# Nanobody variants against a replicative helicase inhibitor G39P domain

The target is the replicative helicase inhibitor G39P N-terminal domain-containing protein from Phascolarctobacterium.

Target sequence: MLKPYQTIGRALALFKAAGLAVPAYGEEEKRRLLDVWVQRYGALDSELFLKCSERLASGQRFPRFYDMDAALREEERVRSRRKEAAMPLAASVPVDYEGNRKRLRQLIERLTVRR

Starting nanobody, numbered sequentially along the chain: QVQLVESGGGLVQPGGSLRLSCVASGFSFEDETSFDEGWFRQAPGKEREGLSKISSFLGDSTSYSDSVKGRFTISRDNAKNTVYLQMNSLKPEDTAVYYCARAPGGSWSLDSIDYWGQGTQVTVSS

Co-folded model of the target and the binder:
């Protein structure tokens, strides 16, 4: 529990330090803000969450859940593309070059005959 | 490693004053504004209770429990990485072990504390 609170607390403090208007004025509101963010994001990988937090800190407003959810989806897409690009060739495609070429030729013949 | 070390406890007569110090190492108050620092105490046979905290989390603030408000003052010296508790108008009810503590900002409850000091004894007695 303490590690999620540390991670989320650092992100919220980063938004404040970036000049974004904090949507909490009193101590109880600040605790409630932290609690709801921990409940939503506390189980995420800290490195992923903090990277997205750094991007959102450059924005115009204190991030809402919608903003963070969108940033997380985008970062996960970017990371998936990088993993695919770094995958060794032997691990990525089972090879049946002759079978694949035959199926492709047959498809091309069908499309060409229809004119 | 994060450590919190208290000092300044002792024996004092009712109405007297003490100043507790808590020196932090392994982190910097100035660099880690997402945490609150402050004080708890535990009297014999009682649960440990929150007394006061000082915060830079989402804005500068101090807070006090009703039992010490007006008598105790928390302060911090960032250059010395030290938190102080000035205790005035001490009563026999203030007899307890006093603990320095740290928590993620926004709470001052036992459930939220991530580091504790070892404690310093304060005894208020005739």
């Amino acid at each position: 529990m303490l590690k999620p609170y540390q991670t989320i607390g650092r992100a919220l403090a980063l938004f404040k330090a970036a000049g974004l208007a904090v949507p909490a004025y009193g101590e109880e509101e600040k605790r409630r803000l932290l609690d709801v963010w921990v409940q939503r994001y506390g189980a995420l990988d800290s490195e992923l969450f903090l990277k997205c937090s750094e991007r959102l800190a450059s924005g115009q407003r204190f991030p809402r859940f919608y903003d963070m959810d969108a940033a997380l989806r985008e970062e996960e897409r970017v990371r998936s593309r990088r993993k695919e690009a770094a995958m060794p060739l032997a691990a990525s495609v089972p090879v049946d070059y002759e079978g694949n070429r035959k199926r492709l030729r047959q498809l091309i013949e069908r499309l060409t005959v229809r004119r | 490693q994060v450590q919190l070390v208290e000092s300044g406890g002792g024996l004092v007569q009712p109405g007297g004053s003490l100043r507790l110090s808590c020196v932090a190492s392994g982190f910097s108050f100035e660099d880690e504004t997402s945490f609150d620092e402050g004080w708890f105490r535990q009297a014999p046979g009682k649960e440990r209770e929150g007394l006061s905290k000082i915060s830079s989390f989402l804005g500068d603030s101090t807070s006090y429990s009703d039992s010490v408000k007006g008598r105790f003052t928390i302060s911090r010296d960032n250059a010395k990485n030290t938190v102080y508790l000035q205790m005035n108008s001490l009563k026999p009810e203030d007899t307890a072990v006093y603990y320095c503590a740290r928590a993620p900002g926004g709470s001052w409850s036992l459930d939220s504390i991530d580091y504790w000091g070892q404690g310093t004894q304060v005894t208020v007695s005739s």

The structures and changes in binding described here all come from prediction, and none has been measured.

Trial 1. Leucine in place of Pro104, in the binder's CDR3, is predicted to be strongly deleterious. The proline rests against target Tyr5, whereas the leucine variant cannot be placed reliably on the target. Proline's rigid ring may help shape the loop, and a flexible hydrophobic side chain alone seems unable to make up for it. The starting design remains the parent, the best design so far.

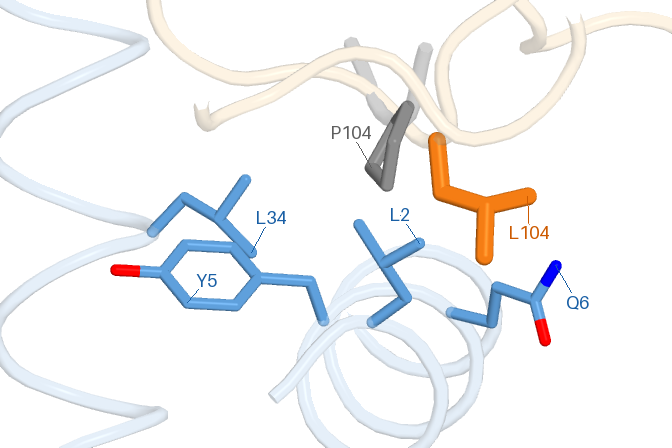
Leucine in place of Pro104, overlaid on the parent's pose near target Tyr5 and Leu34, with the old side chain gray, the new one orange and target residues blue. Each close-up shows one of several predicted models, with close polar atoms joined by dashes; a bond that most other predictions lack is treated as absent in the text.

Trial 2. With methionine in place of Phe35 in CDR1 and proline in place of Gly59 in CDR2, the variant greatly underperforms the parent in silico. Phe35 lies against target Gln6, and Gly59 only grazes target Lys16 and Lys30. The variant has no dependable binding geometry, so the cost could come from the lost ring, the constrained backbone or both.

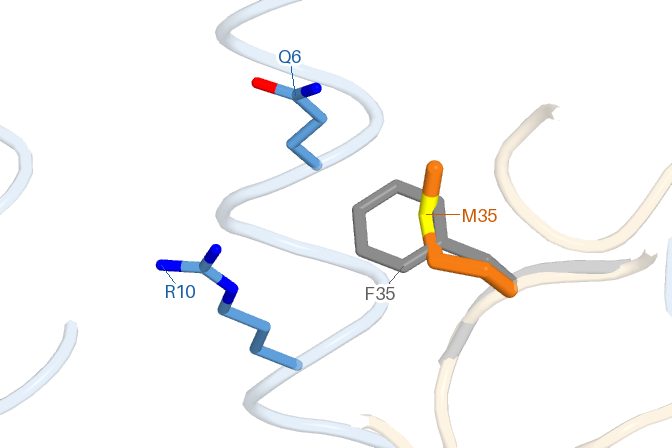
Methionine in place of Phe35, overlaid on the parent's pose beside target Gln6 and Arg10.

Trial 3. Leucine in place of Pro104 together with phenylalanine in place of Gly105, both in CDR3, outperforms the parent in silico by a wide margin. Leu104 keeps the contact with target Tyr5 and reaches Arg31. Where Gly105 merely brushes target Leu34, Phe105 lies along target Glu27, Lys30 and Arg31, with a backbone hydrogen bond to Arg31. The ring probably suits the nonpolar stems of these charged side chains. As the binder shifts, its Glu32 gains packing and a hydrogen bond with target Gln6, and its Phe35 meets target Leu2. Binder Ser34 leaves target Gly9 and Arg10, and binder Ser61 loses its hydrogen bond to target Glu27. Comparison with trial 1 shows that Phe105 makes the difference when Leu104 is present. Both substitutions are carried forward.

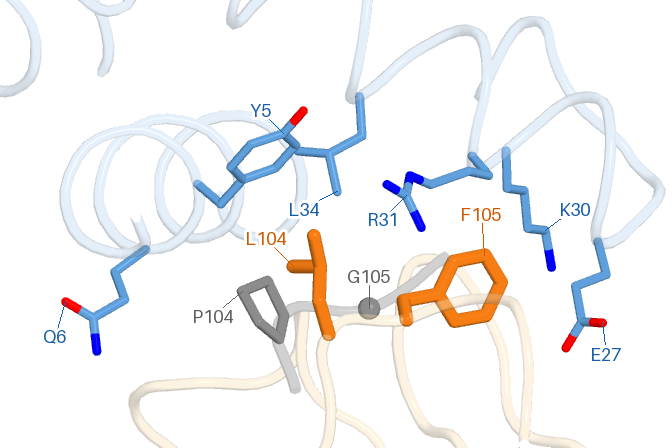
Leucine in place of Pro104 and phenylalanine in place of Gly105, with target Tyr5, Glu27, Lys30 and Arg31.

Trial 4. Tryptophan in place of Glu32 in CDR1, combined with glutamate in place of Leu104, is predicted to be highly deleterious. In the parent, Glu32 hydrogen-bonds to target Gln6 and forms a salt bridge with target Arg10, while Leu104 sits against target Tyr5 and Arg31. No credible complex emerges for the variant. Removing a charge pair and charging a hydrophobic contact could each be costly, and this trial cannot separate them.

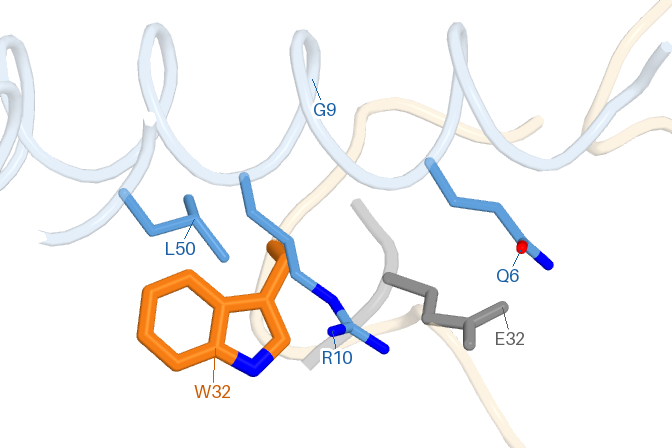
Tryptophan in place of Glu32, overlaid on the parent's pose near target Gln6, Gly9 and Arg10.

Trial 5. Histidine in place of Phe35 underperforms severely in silico. The phenyl ring contacts target Leu2 and Gln6, but with histidine the binder's position becomes uncertain. Histidine is aromatic yet smaller and more polar, which suggests that a flat ring is insufficient here and that its size or hydrophobicity matters.

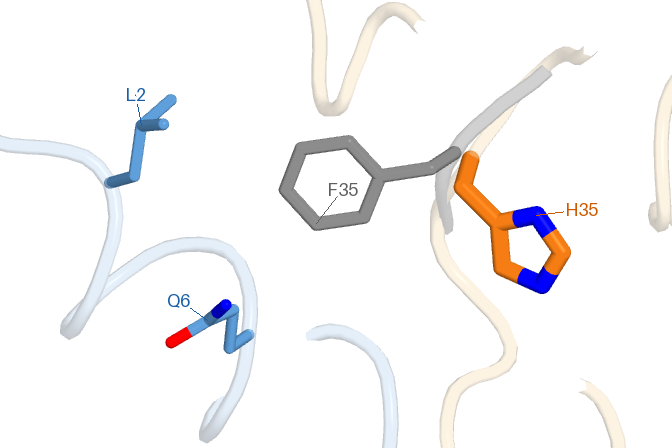
Histidine in place of Phe35, overlaid on the parent's pose beside target Leu2 and Gln6.

Trial 6. Glycine in place of Leu104 is predicted to be strongly deleterious. The contacts with target Tyr5 and Arg31 disappear, and glycine makes no lasting contact of its own. The binder moves, bringing its Thr33 onto target Gln6 and its Phe35 onto target Gly9 and Ala13. Meanwhile Glu32 releases target Gln6 and Phe35 releases target Leu2. The leucine therefore appears to help hold CDR1 in register as well.

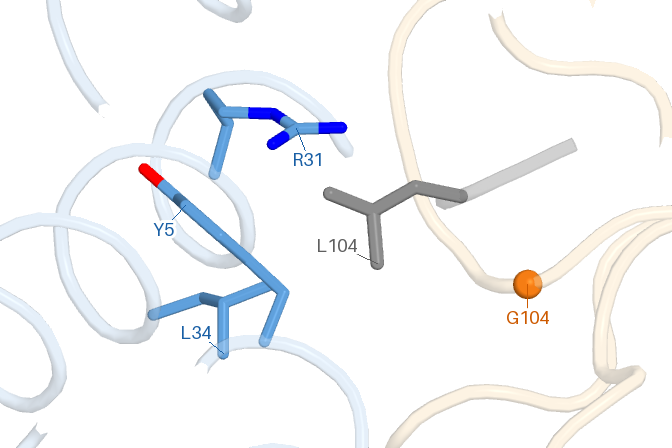
Glycine in place of Leu104, with target Tyr5, Arg31 and Leu34.

Trial 7. Glutamate in place of Asp36, in CDR1, is predicted to be beneficial. Either acid sits close to the like charge of target Glu27, so the local contacts do not explain the gain. Elsewhere, binder Ser107 acquires a hydrogen bond to target Arg31, possibly because the longer side chain subtly adjusts the loops. This variant becomes the parent.

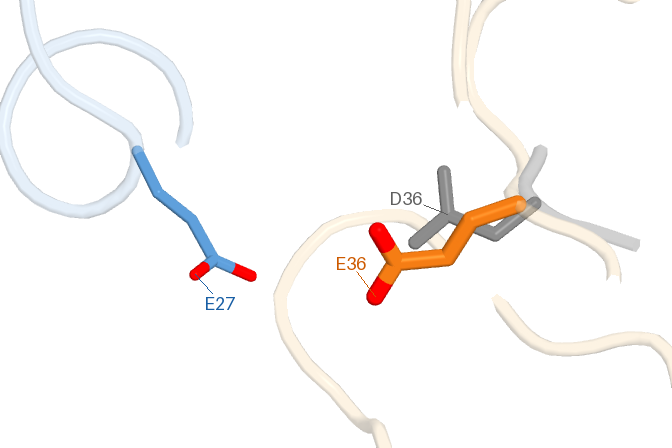
Glutamate in place of Asp36, beside target Glu27.

Trial 8. A variant with tyrosine in place of Thr33 in CDR1 and isoleucine in place of Leu104 underperforms in silico by a large margin. Thr33 only skims target Gly9 and Ala13, while Leu104 engages target Tyr5 and Arg31. After the change, no binding arrangement is predicted with confidence. Tyrosine might crowd the target helix, or isoleucine's branching next to the backbone might fit poorly, but neither effect is isolated.

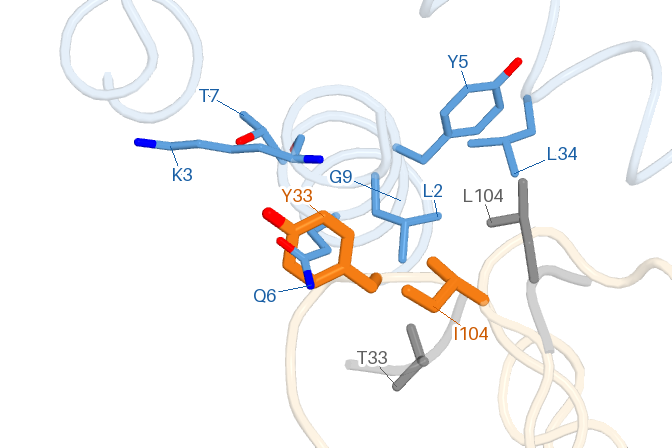
Tyrosine in place of Thr33 and isoleucine in place of Leu104, overlaid on the parent's pose near target Tyr5, Gln6 and Gly9.

Trial 9. Tyrosine in place of Phe105 is predicted to be neutral. The new ring covers the same target residues, Glu27, Lys30 and Arg31, and the backbone hydrogen bond to Arg31 persists. The shared aromatic ring seems to do the work, with the hydroxyl tolerated but adding nothing evident. The parent keeps phenylalanine.

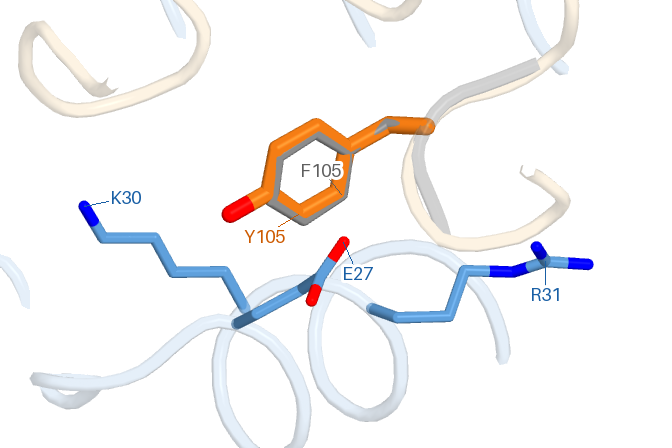
Tyrosine in place of Phe105, with target Glu27, Lys30 and Arg31.

Trial 10. Glycine in place of Leu104, now in the parent carrying Glu36, greatly underperforms in silico. Position 104 again lets go of target Tyr5 and Arg31. Packing is also lost between binder Glu32 and target Gln6, binder Phe35 and target Leu2, and binder Phe57 and target Lys30. Removing this side chain seems to loosen the other loops too.

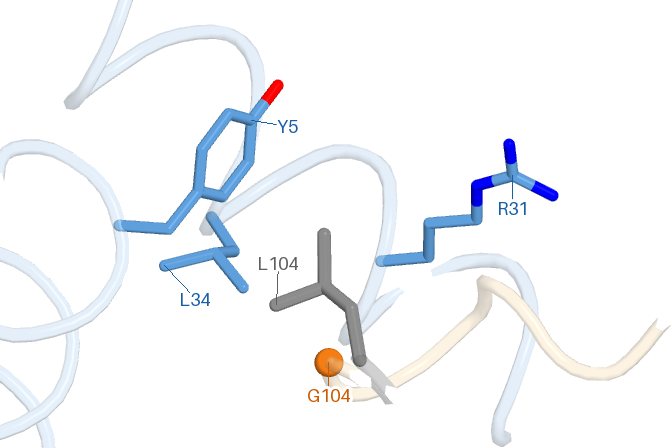
Glycine in place of Leu104, near target Tyr5, Arg31 and Leu34.

Trial 11. For glutamine in place of Phe35, the predicted effect is strongly deleterious. Glutamine keeps neither of the ring's contacts with target Leu2 and Gln6, and finds no stable partner. The binder shifts, and its Phe57 parts from target Lys30. As with histidine, a polar side chain appears to be a poor substitute for a broad nonpolar face.

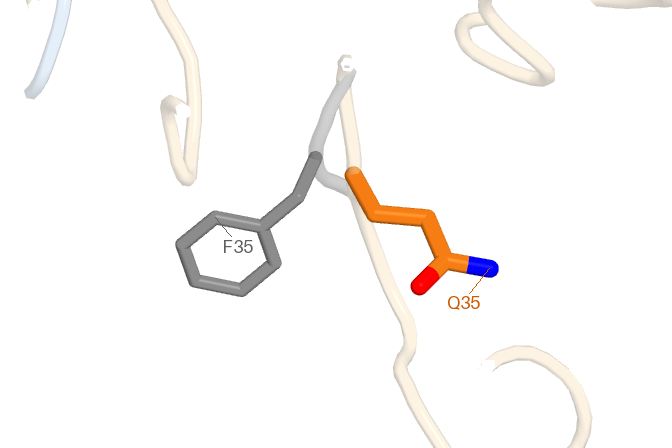
Glutamine in place of Phe35, with the parent binder overlaid on the variant's pose.

Trial 12. Leucine in place of Phe35 is predicted to be highly deleterious. Where the parent holds its ring against target Leu2 and Gln6, the variant has no well-defined placement. Since leucine is nonpolar, hydrophobicity alone seems insufficient. Taken with histidine and glutamine, this points to a need for phenylalanine's combination of size, flatness and nonpolar character.

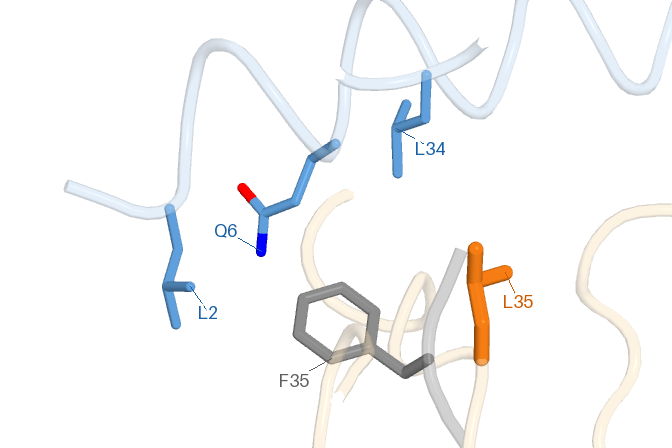
Leucine in place of Phe35, overlaid on the parent's pose near target Leu2, Gln6 and Leu34.

Trial 13. Tyrosine in place of Ser107, in CDR3, underperforms the parent in silico. Serine hydrogen-bonds to target Arg31, whereas tyrosine leans on target Arg31 and Arg115 and hydrogen-bonds to target Asp35. Binder Leu104 exchanges its contact with target Arg31 for one with Leu2, and binder Phe105 loses its backbone hydrogen bond to that arginine. The bulky ring's new contacts apparently do not repay the disturbance to its neighbours, and serine stays.

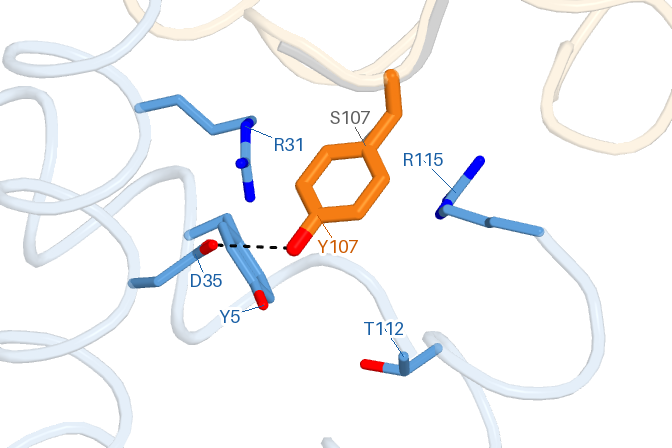
Tyrosine in place of Ser107, with the parent binder overlaid on the variant's pose near target Arg31, Asp35 and Arg115.

Trial 14. Methionine in place of Ser34, in CDR1, outperforms the parent in silico. Serine's hydrogen bond to the backbone of target Tyr5 gives way to packing across target Gln6, Gly9 and Arg10. Having no side chain, Gly9 probably leaves a hollow on the helix that flexible methionine can fill. This seems to outweigh the packing lost between binder Glu32 and target Gln6 and between binder Phe57 and target Lys30. Met34 is carried forward.

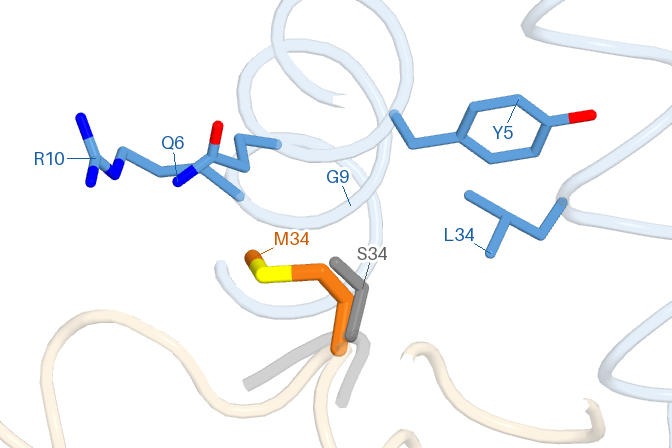
Methionine in place of Ser34, with target Tyr5, Gln6, Gly9 and Arg10.

Trial 15. In the parent carrying Met34, glycine in place of Leu104 is predicted to be strongly deleterious. Only a glancing contact with target Met1 replaces those with Tyr5 and Arg31. Binder Phe57 and Gly59 gain backbone hydrogen bonds to target Lys30, but binder Glu32 loses its bonds to target Gln6 and Arg10, and binder Phe35 leaves target Leu2. The added packing from Met34 evidently cannot stand in for the leucine.

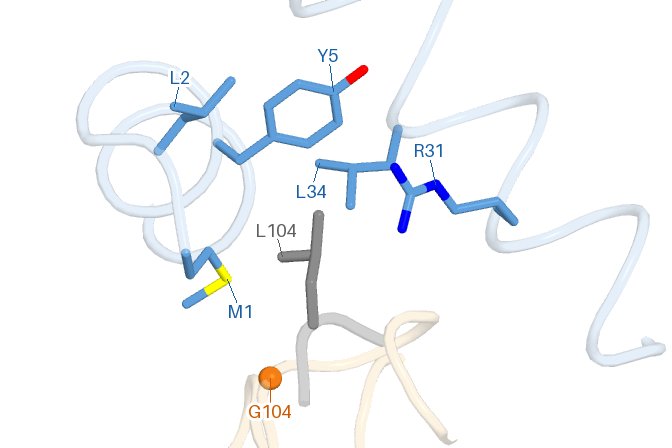
Glycine in place of Leu104, with target Met1, Leu2, Tyr5 and Arg31.

Trial 16. Isoleucine in place of Leu58 and leucine in place of Gly59, both in CDR2, together underperform severely in silico. Leu58 nestles among target Leu12, Val22 and Lys30 and makes a backbone hydrogen bond to Lys30, while Gly59 lies at the fringe of target Lys16 and Lys30. The variant yields no trustworthy complex. Altered branching at 58 or the loss of glycine's flexibility could be responsible; as in trial 2, Gly59 is not changed alone.

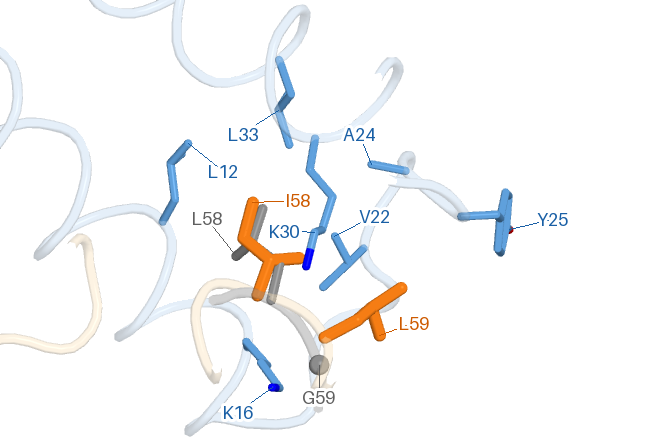
Isoleucine in place of Leu58 and leucine in place of Gly59, overlaid on the parent's pose near target Leu12, Lys16, Val22 and Lys30.

Trial 17. Valine in place of Leu104 is predicted to be deleterious. Valine still meets target Tyr5 but no longer reaches Arg31. Binder Tyr115 settles against target Leu2, while binder Glu32 loses its salt bridge with target Arg10. The penalty is smaller than for glycine, consistent with a shorter hydrophobic side chain doing part of leucine's job.

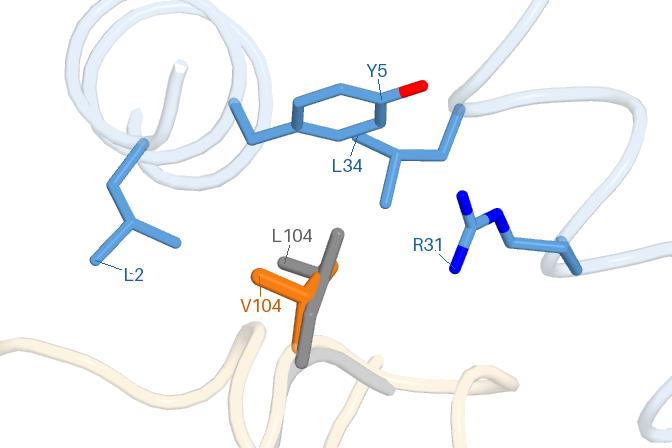
Valine in place of Leu104, with target Leu2, Tyr5, Arg31 and Leu34.

Trial 18. With leucine in place of Tyr115, in the binder's CDR3, the predicted effect is neutral. The tyrosine has only marginal contact with target Leu2, and leucine has no persistent contact with the target. This position appears peripheral to the interface, and the parent is retained.

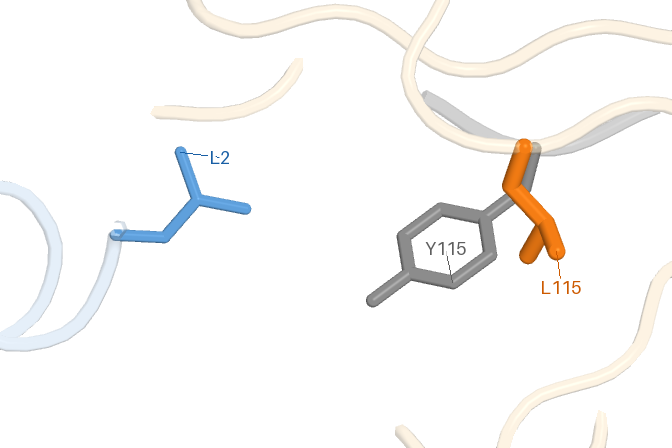
Leucine in place of binder Tyr115, near target Leu2.

The best design overall is the variant from trial 14, which carries Met34, Glu36, Leu104 and Phe105. It far outperforms the starting nanobody in silico, and its interface is predicted with confidence.

Final sequence: QVQLVESGGGLVQPGGSLRLSCVASGFSFEDETMFEEGWFRQAPGKEREGLSKISSFLGDSTSYSDSVKGRFTISRDNAKNTVYLQMNSLKPEDTAVYYCARALFGSWSLDSIDYWGQGTQVTVSS

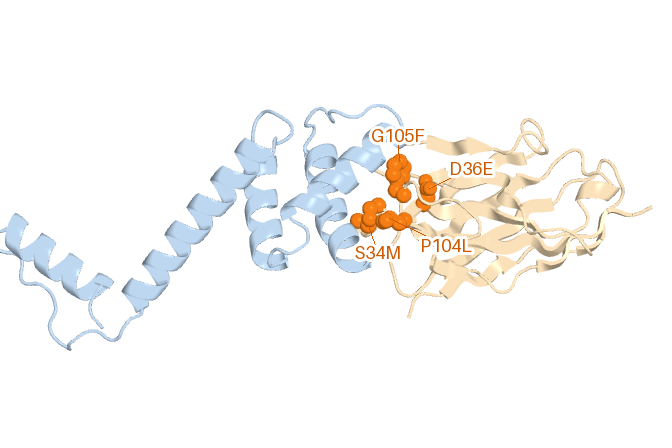
The whole final complex, with the target pale blue, the binder pale orange and the side chains that differ from the start shown as orange spheres.

In CDR3, the predictions favor leucine at 104, long enough to span target Tyr5 and Arg31, paired with phenylalanine or tyrosine at 105 to cover target Glu27, Lys30 and Arg31. A small serine at 107, hydrogen-bonded to target Arg31, is preferred to a bulky tyrosine.

In CDR1, they favor phenylalanine at 35 against target Leu2 and Gln6, and methionine at 34 over target Gly9 and its neighbours. Glutamate is preferred to aspartate at 36, for reasons the contacts leave unclear. The modelled interface also includes salt bridges from binder Glu32 to target Arg10 and from binder Lys53 to target Glu27, and hydrophobic packing by binder Phe57 and Leu58 around target Leu12, although no trial isolates their contributions.

The predictions argue against shortening Leu104, introducing it without the neighbouring aromatic ring, or replacing Phe35 with a polar or aliphatic side chain. Substitutions at binder positions 32, 33, 58 and 59 call for caution, though they are tested only in paired changes. Overall, the favored binder lays well-fitted nonpolar side chains along the target's helices while preserving the polar contacts to target Arg10 and Arg31.